# Fitting a helical minibinder to TsaE

How should a binder cover a greasy patch that has charged and polar edges? Hydrophobic side chains gain from being buried, whereas polar groups pay for leaving water unless they find partners. The bacterial tRNA threonylcarbamoyladenosine biosynthesis protein TsaE posed this problem for a 69-residue minibinder. All structures and binding outcomes here were predicted by computation, and none was measured experimentally.

Target: MVLISKSPEDTIKIGRKFAHILFPNAIVALVGSLGSGKTVFVKGICQGLGITQEVTSPSFALMNVYQNHIVVFHFDFFRLNSLKEIADLGIEEFLFANGISVIEWAEKAKSFLGNDCIWVTIERLPEMEETSKENWRRIKIEGLPEHLKTRFEN

Starting binder: YSLADPDNQKVLYIRAGMLYVVLSTIKNNPGMSEEFRAILTRLAESLIKRMEARSMTREQALELADEFA

The site included the target's hydrophobic Leu62, Met63, Val65, Phe73, Leu89 and Phe94, its acidic Glu85, Asp88 and Glu93, and a stretch from Gln67 to Val71. The binder's first two helices made most of the contacts. Each trial mutated the template, meaning the best design so far, and was compared with it.

## Trial 1: M18L and L43V

In our computational screen, M18L with L43V was predicted to weaken binding greatly. In helix 1, Leu18 kept methionine's contacts with target Met63 and Phe94. In helix 2, Leu43 had rested against target Phe73, Glu93, Phe94 and Ala97, but the shorter valine reached only Phe94. Underfilling this spot may have been costly, although the mutations were not tested separately.

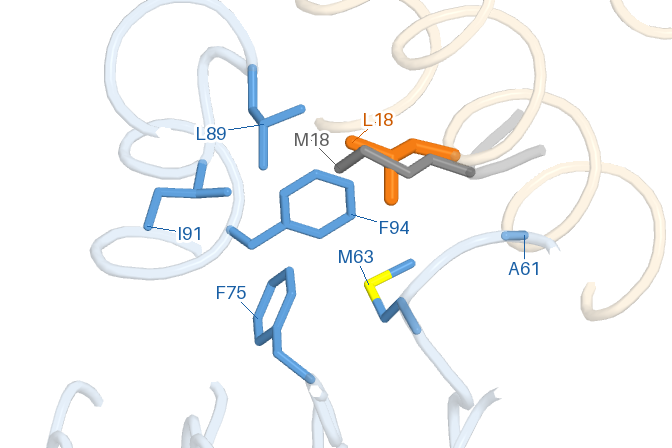
M18L near target Met63 and Phe94, with the old side chain gray, the new one orange and target residues blue. The close-ups each come from a single predicted structure, whose polar contacts are dashed; the discussion ignores those that don't recur across predictions.

## Trial 2: V21I and L43P

The predicted outcome of V21I with L43P was a less stable complex. Ile21, in helix 1, preserved valine's contacts with target Met63, Asn64 and Val65. Pro43 lost target Phe73, and the binder's nearby Ser46 and Arg50 lost their polar bonds to target Glu93. Proline lacks a backbone NH and may have distorted helix 2.

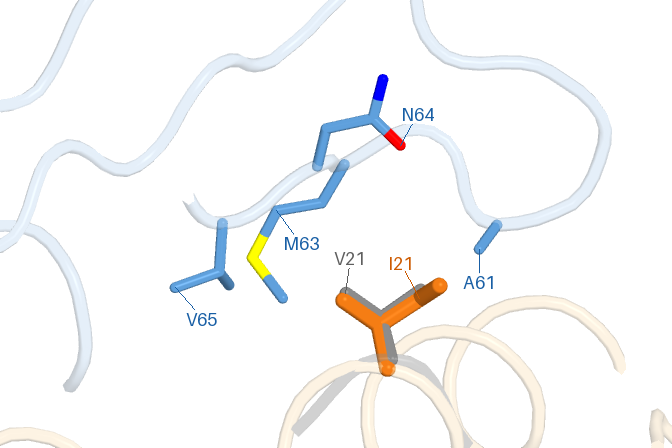
V21I beside target Ala61, Met63, Asn64 and Val65.

## Trial 3: V21I and F68V

After V21I and F68V, the binder was expected to bind about as before. Ile21 additionally reached target Ala61, while Val68 in helix 3 gave up phenylalanine's contact with target Phe60. Either both changes mattered little or they offset each other.

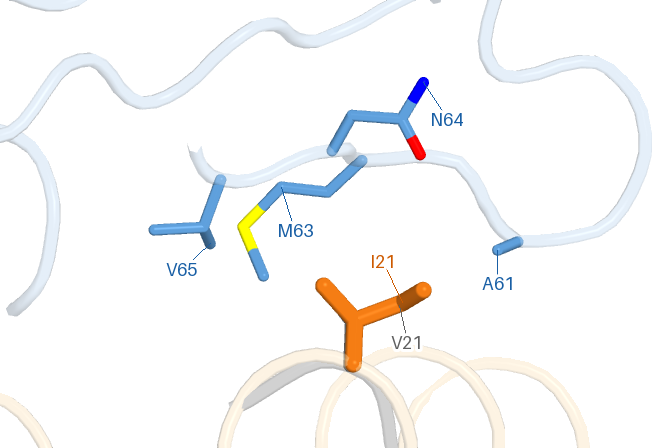
V21I with target Ala61, Met63, Asn64 and Val65.

## Trial 4: R15K and F68L

With R15K and F68L, predicted binding roughly matched the template's. Arg15 in helix 1 had hydrogen-bonded to the backbone of target Asp88. Lysine, also a long, positive donor, kept that bond and added one to the backbone of target Leu89. Leu68 still touched target Phe60, suggesting that no aromatic ring was needed there.

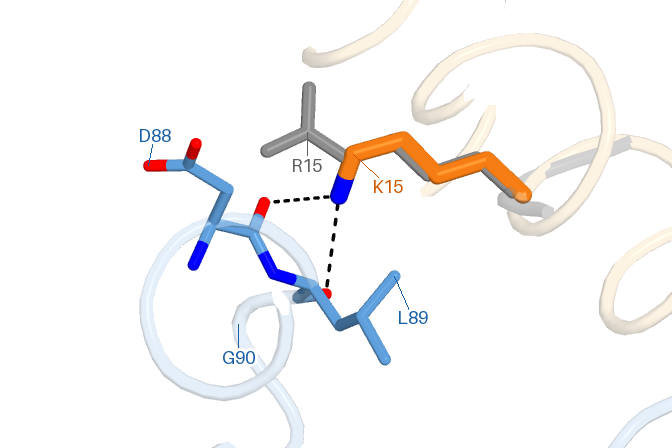
R15K near target Asp88, Leu89 and Gly90.

## Trial 5: R54K

R54K was predicted to leave binding essentially unchanged. Arg54, in helix 2, had only grazed target Asp88, and lysine kept the charge without finding a lasting partner. The starting design remained the template.

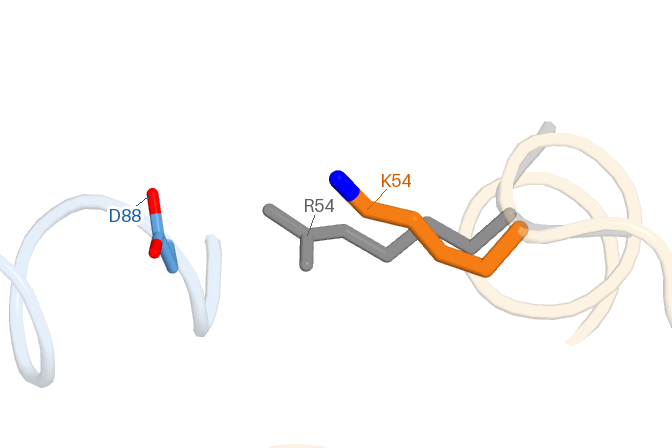
R54K near target Asp88.

## Trial 6: I14R

I14R stabilized the modelled complex. Ile14, in helix 1, had lain against target Leu62 and Leu89. Arginine kept those contacts, extended to target Leu80 and formed a salt bridge with target Glu85, whose bridge to binder Lys10 disappeared. A hydrocarbon stem with a polar tip plausibly suited this boundary between leucines and an acid. I14R was carried into the new template.

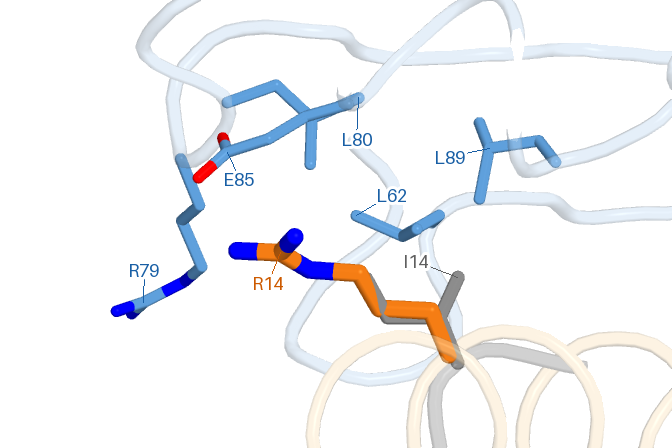
I14R among target Leu62, Leu80, Glu85 and Leu89.

## Trial 7: R42Q

After R42Q, predicted affinity stayed about where it was. Arg42, in helix 2, had merely brushed target Ala97, and glutamine made no persistent contact. The charge apparently contributed little at this peripheral position.

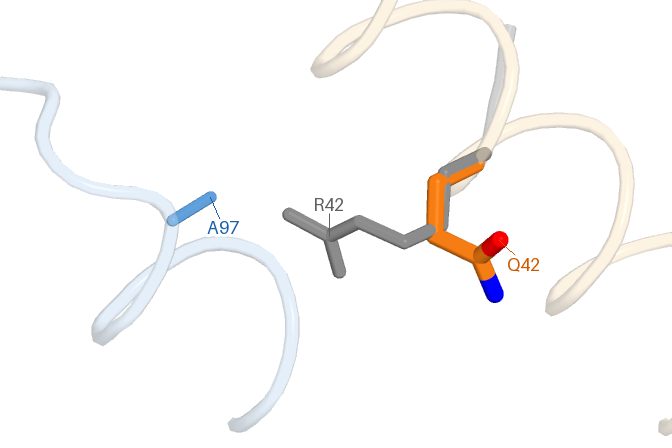
R42Q near target Ala97.

## Trial 8: L43F and L47F

Carrying L43F and L47F, the binder was predicted to hold the target far more loosely. Phe43 retained leucine's contacts with target Phe73, Glu93 and Phe94 and also touched Ala97, while Phe47 still met target Phe94. Farther along helix 2, however, binder Phe36 lost target His69 and Ile70. Rigid rings on successive turns may have kept the helix from seating properly.

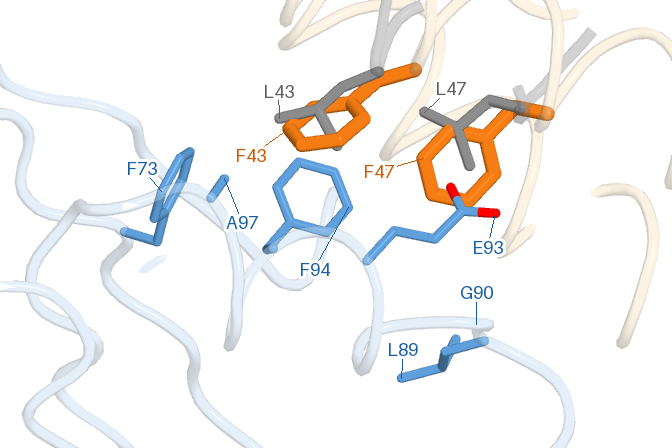
L43F and L47F facing target Phe73, Glu93, Phe94 and Ala97.

## Trial 9: I39F

In the screen, I39F was predicted to weaken binding sharply. Ile39, in helix 2, had hardly reached target Ala97, whereas phenylalanine pressed against target Val71, Phe73 and Ala97. Meanwhile binder Thr25 lost target Val65, and binder Phe36 shifted from target His69 and Ile70 toward Gln67. The ring seems to have gained its contacts by displacing its neighbors.

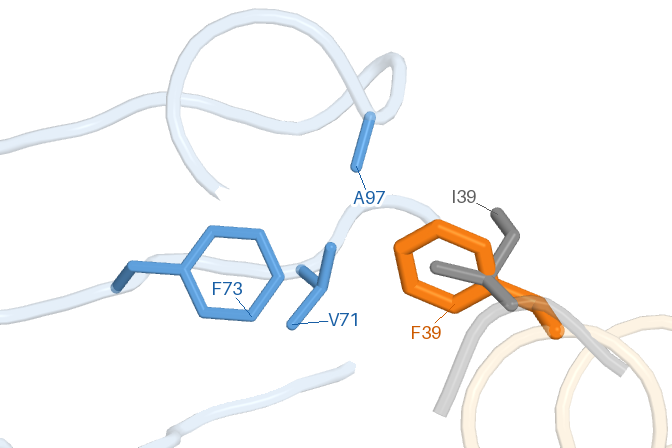
I39F beside target Val71, Phe73 and Ala97.

## Trial 10: R14H

R14H left the computed stability of the complex much the same. Histidine still covered target Leu62, Leu80 and Leu89 but made no salt bridge with Glu85. That bridge was therefore probably not essential to arginine's advantage over isoleucine.

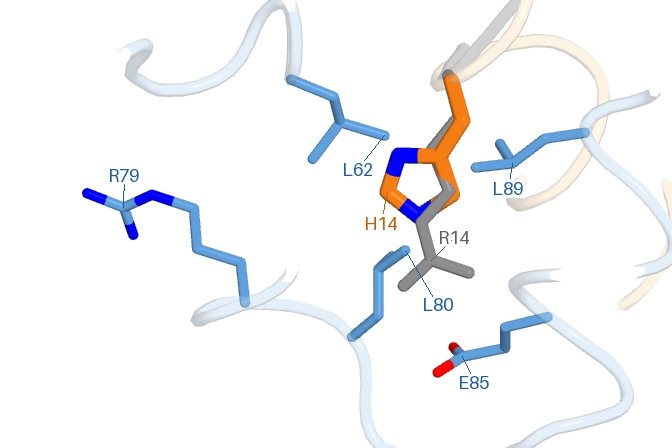
R14H among target Leu62, Leu80, Glu85 and Leu89.

## Trial 11: R14A

After R14A, the binder was expected to bind more loosely. Alanine lost the salt bridge and barely reached target Ala61, Leu62 and Leu89. Since histidine had managed without the bridge, poor coverage of the leucines was the likelier cause. The template kept Arg14.

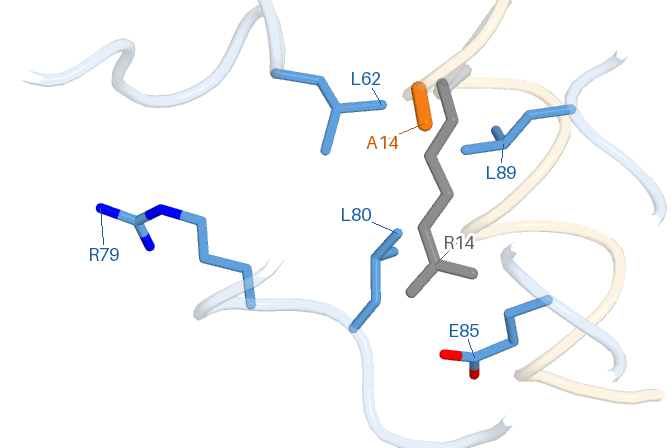
R14A with target Leu62, Leu80, Glu85 and Leu89.

## Trial 12: R15N and F36N

With R15N and F36N, the binder was predicted to grip the target more tightly. At position 15, the hydrogen bond moved from the backbone of target Asp88 to that of Leu89. Phe36 had leaned on target His69, Ile70 and Val71. Asn36 kept Val71 and hydrogen-bonded to target Gln67 and the backbone of Asn68.

A small amide may suit this polar edge better than a ring that offers no such bonds, but neither mutation could be credited alone. Both joined I14R in the template.

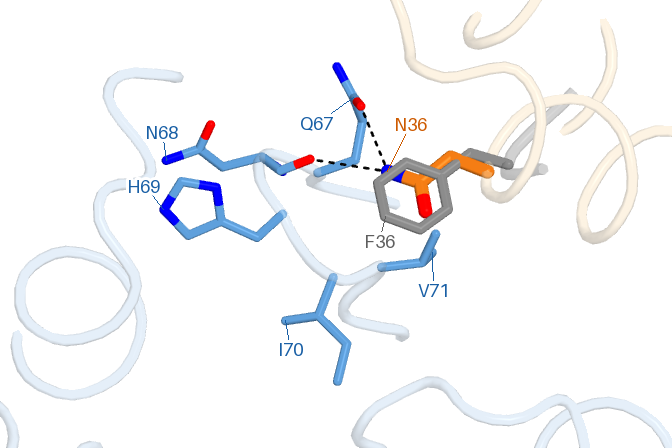
F36N beside target Gln67, Asn68, His69, Ile70 and Val71.

## Trial 13: R14Q

R14Q was predicted to make little difference to binding. Glutamine stayed against target Leu62 and Leu89 while losing Leu80 and the bridge to Glu85. Taken together, the variants suggested that position 14 favored a sizable side chain with polar character, charged or not.

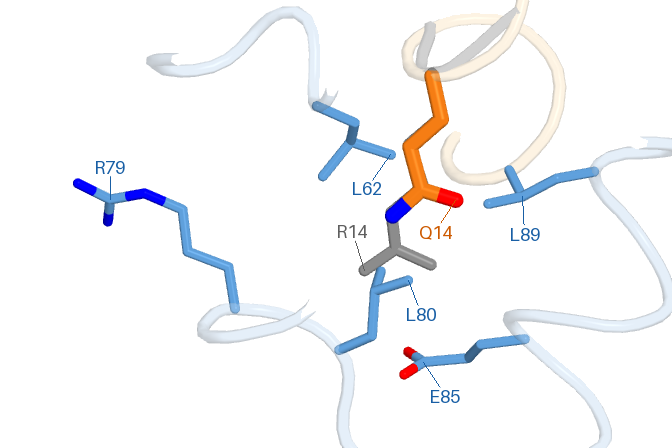
R14Q among target Leu62, Leu80, Glu85 and Leu89.

## Trial 14: N15Q and V22A

The modelled complex was about equally stable with N15Q and V22A. Gln15 lost asparagine's hydrogen bond to the backbone of target Leu89, and Ala22 in helix 1 lost valine's contact with target Phe94. Binder Arg50 gained salt bridges to target Glu92 and Glu93, which may have compensated.

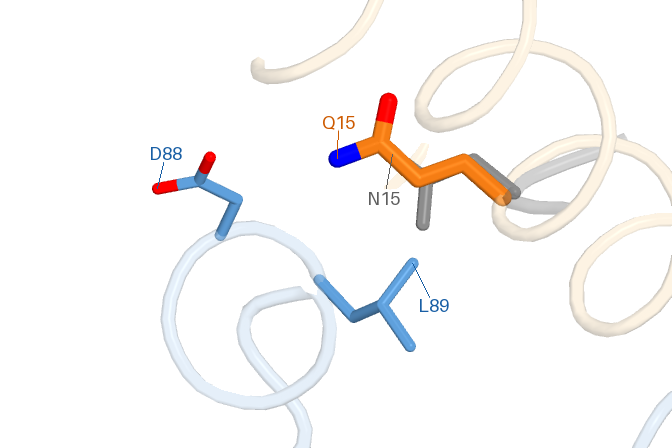
N15Q near target Asp88 and Leu89.

## Trial 15: L43F and R54M

After L43F and R54M, the binder was expected to bind much more loosely. Phe43 traded target Glu93 and Ala97 for Met63, and binder Met18 and Val22 both lost target Phe94, which suggested crowding. In this template Arg54 formed a salt bridge with target Asp88, which neutral methionine could not replace. Either mutation could have contributed.

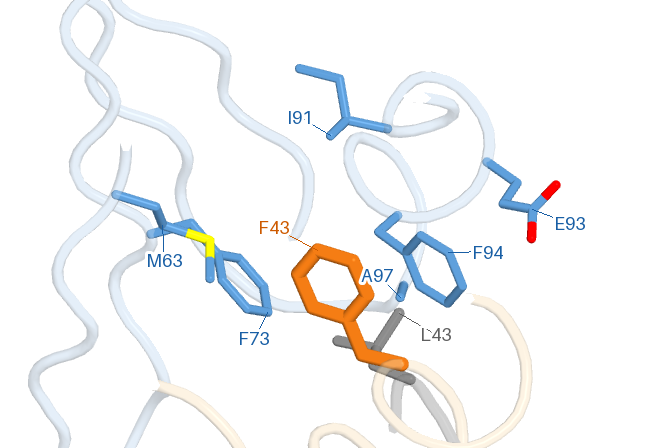
L43F among target Met63, Phe73, Glu93, Phe94 and Ala97.

## Trial 16: V21I

With V21I alone, predicted binding resembled the template's. Isoleucine again kept target Met63, Asn64 and Val65 and added Ala61, so the extra carbon seemed to be tolerated without benefit. This also pointed to proline as the likelier cause of the loss in trial 2.

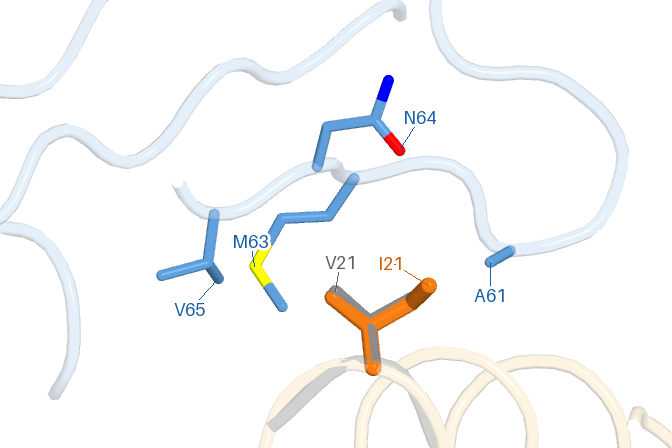
V21I against target Ala61, Met63, Asn64 and Val65.

## Trial 17: V22F and L43H

V22F with L43H was predicted to weaken binding severely. The variant could not be placed reliably on the target, so its contacts could not explain the result. Val22 and Leu43 had both touched target Phe94, and two rings there, one of them polar, might have been hard to accommodate.

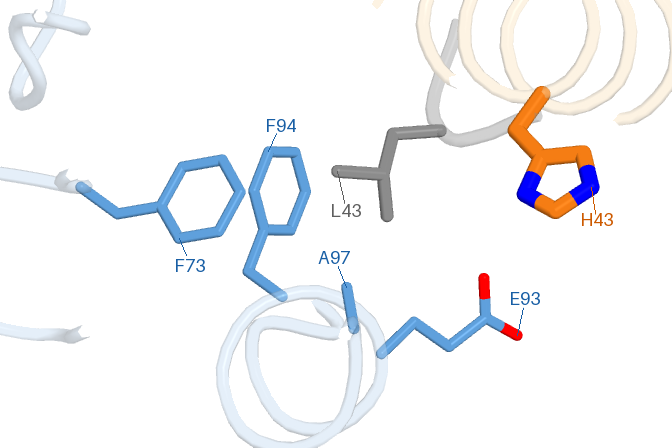
L43H near target Phe73, Glu93, Phe94 and Ala97, with the variant laid onto the earlier design's pose.

## The resulting design

The best design came from trial 12 and carried I14R, R15N and F36N. It was predicted to bind far better than the starting binder, with a confidently modelled interface.

Final binder: YSLADPDNQKVLYRNAGMLYVVLSTIKNNPGMSEENRAILTRLAESLIKRMEARSMTREQALELADEFA

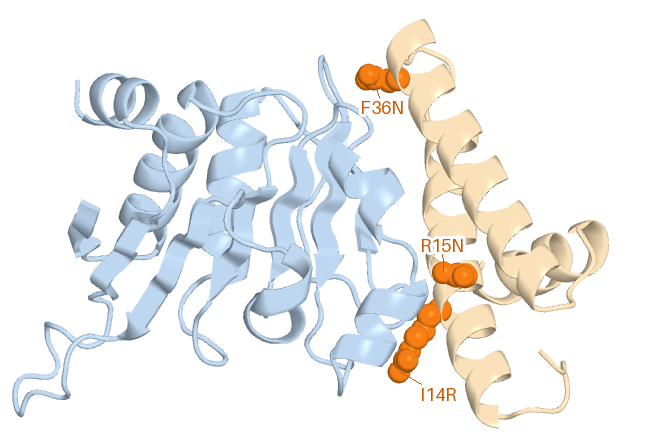
The final complex, with the target pale blue, the binder pale orange and side chains that differ from the start as orange spheres.

## What TsaE wants from a binder

The predictions favored a hydrophobic center of moderately sized side chains. Binder Met18, Val22, Leu43 and Leu47 gathered around target Phe94, while Val21 and Thr25 covered target Val65. Leucine looked the safest choice at position 43: every variant that replaced it fared worse, though each carried a second mutation. Position 21 accepted valine or isoleucine.

At the edges, the predictions favored polar side chains. Position 14 did best with arginine, histidine or glutamine lying across target Leu62 and Leu89. Asn15 and Asn36 helped as a pair, bonding to the backbone of target Leu89 and to the Gln67–Asn68 edge, respectively. Binder Ser46, Arg50 and Arg54 supplied polar bonds to target Glu93 and Asp88, while positions 42 and 68 appeared tolerant of change.

The predictions argued against alanine at position 14, phenylalanine at 39 and, less directly, proline in helix 2 or new rings crowded around target Phe94. Added contacts were a poor guide when they came at the expense of neighboring ones.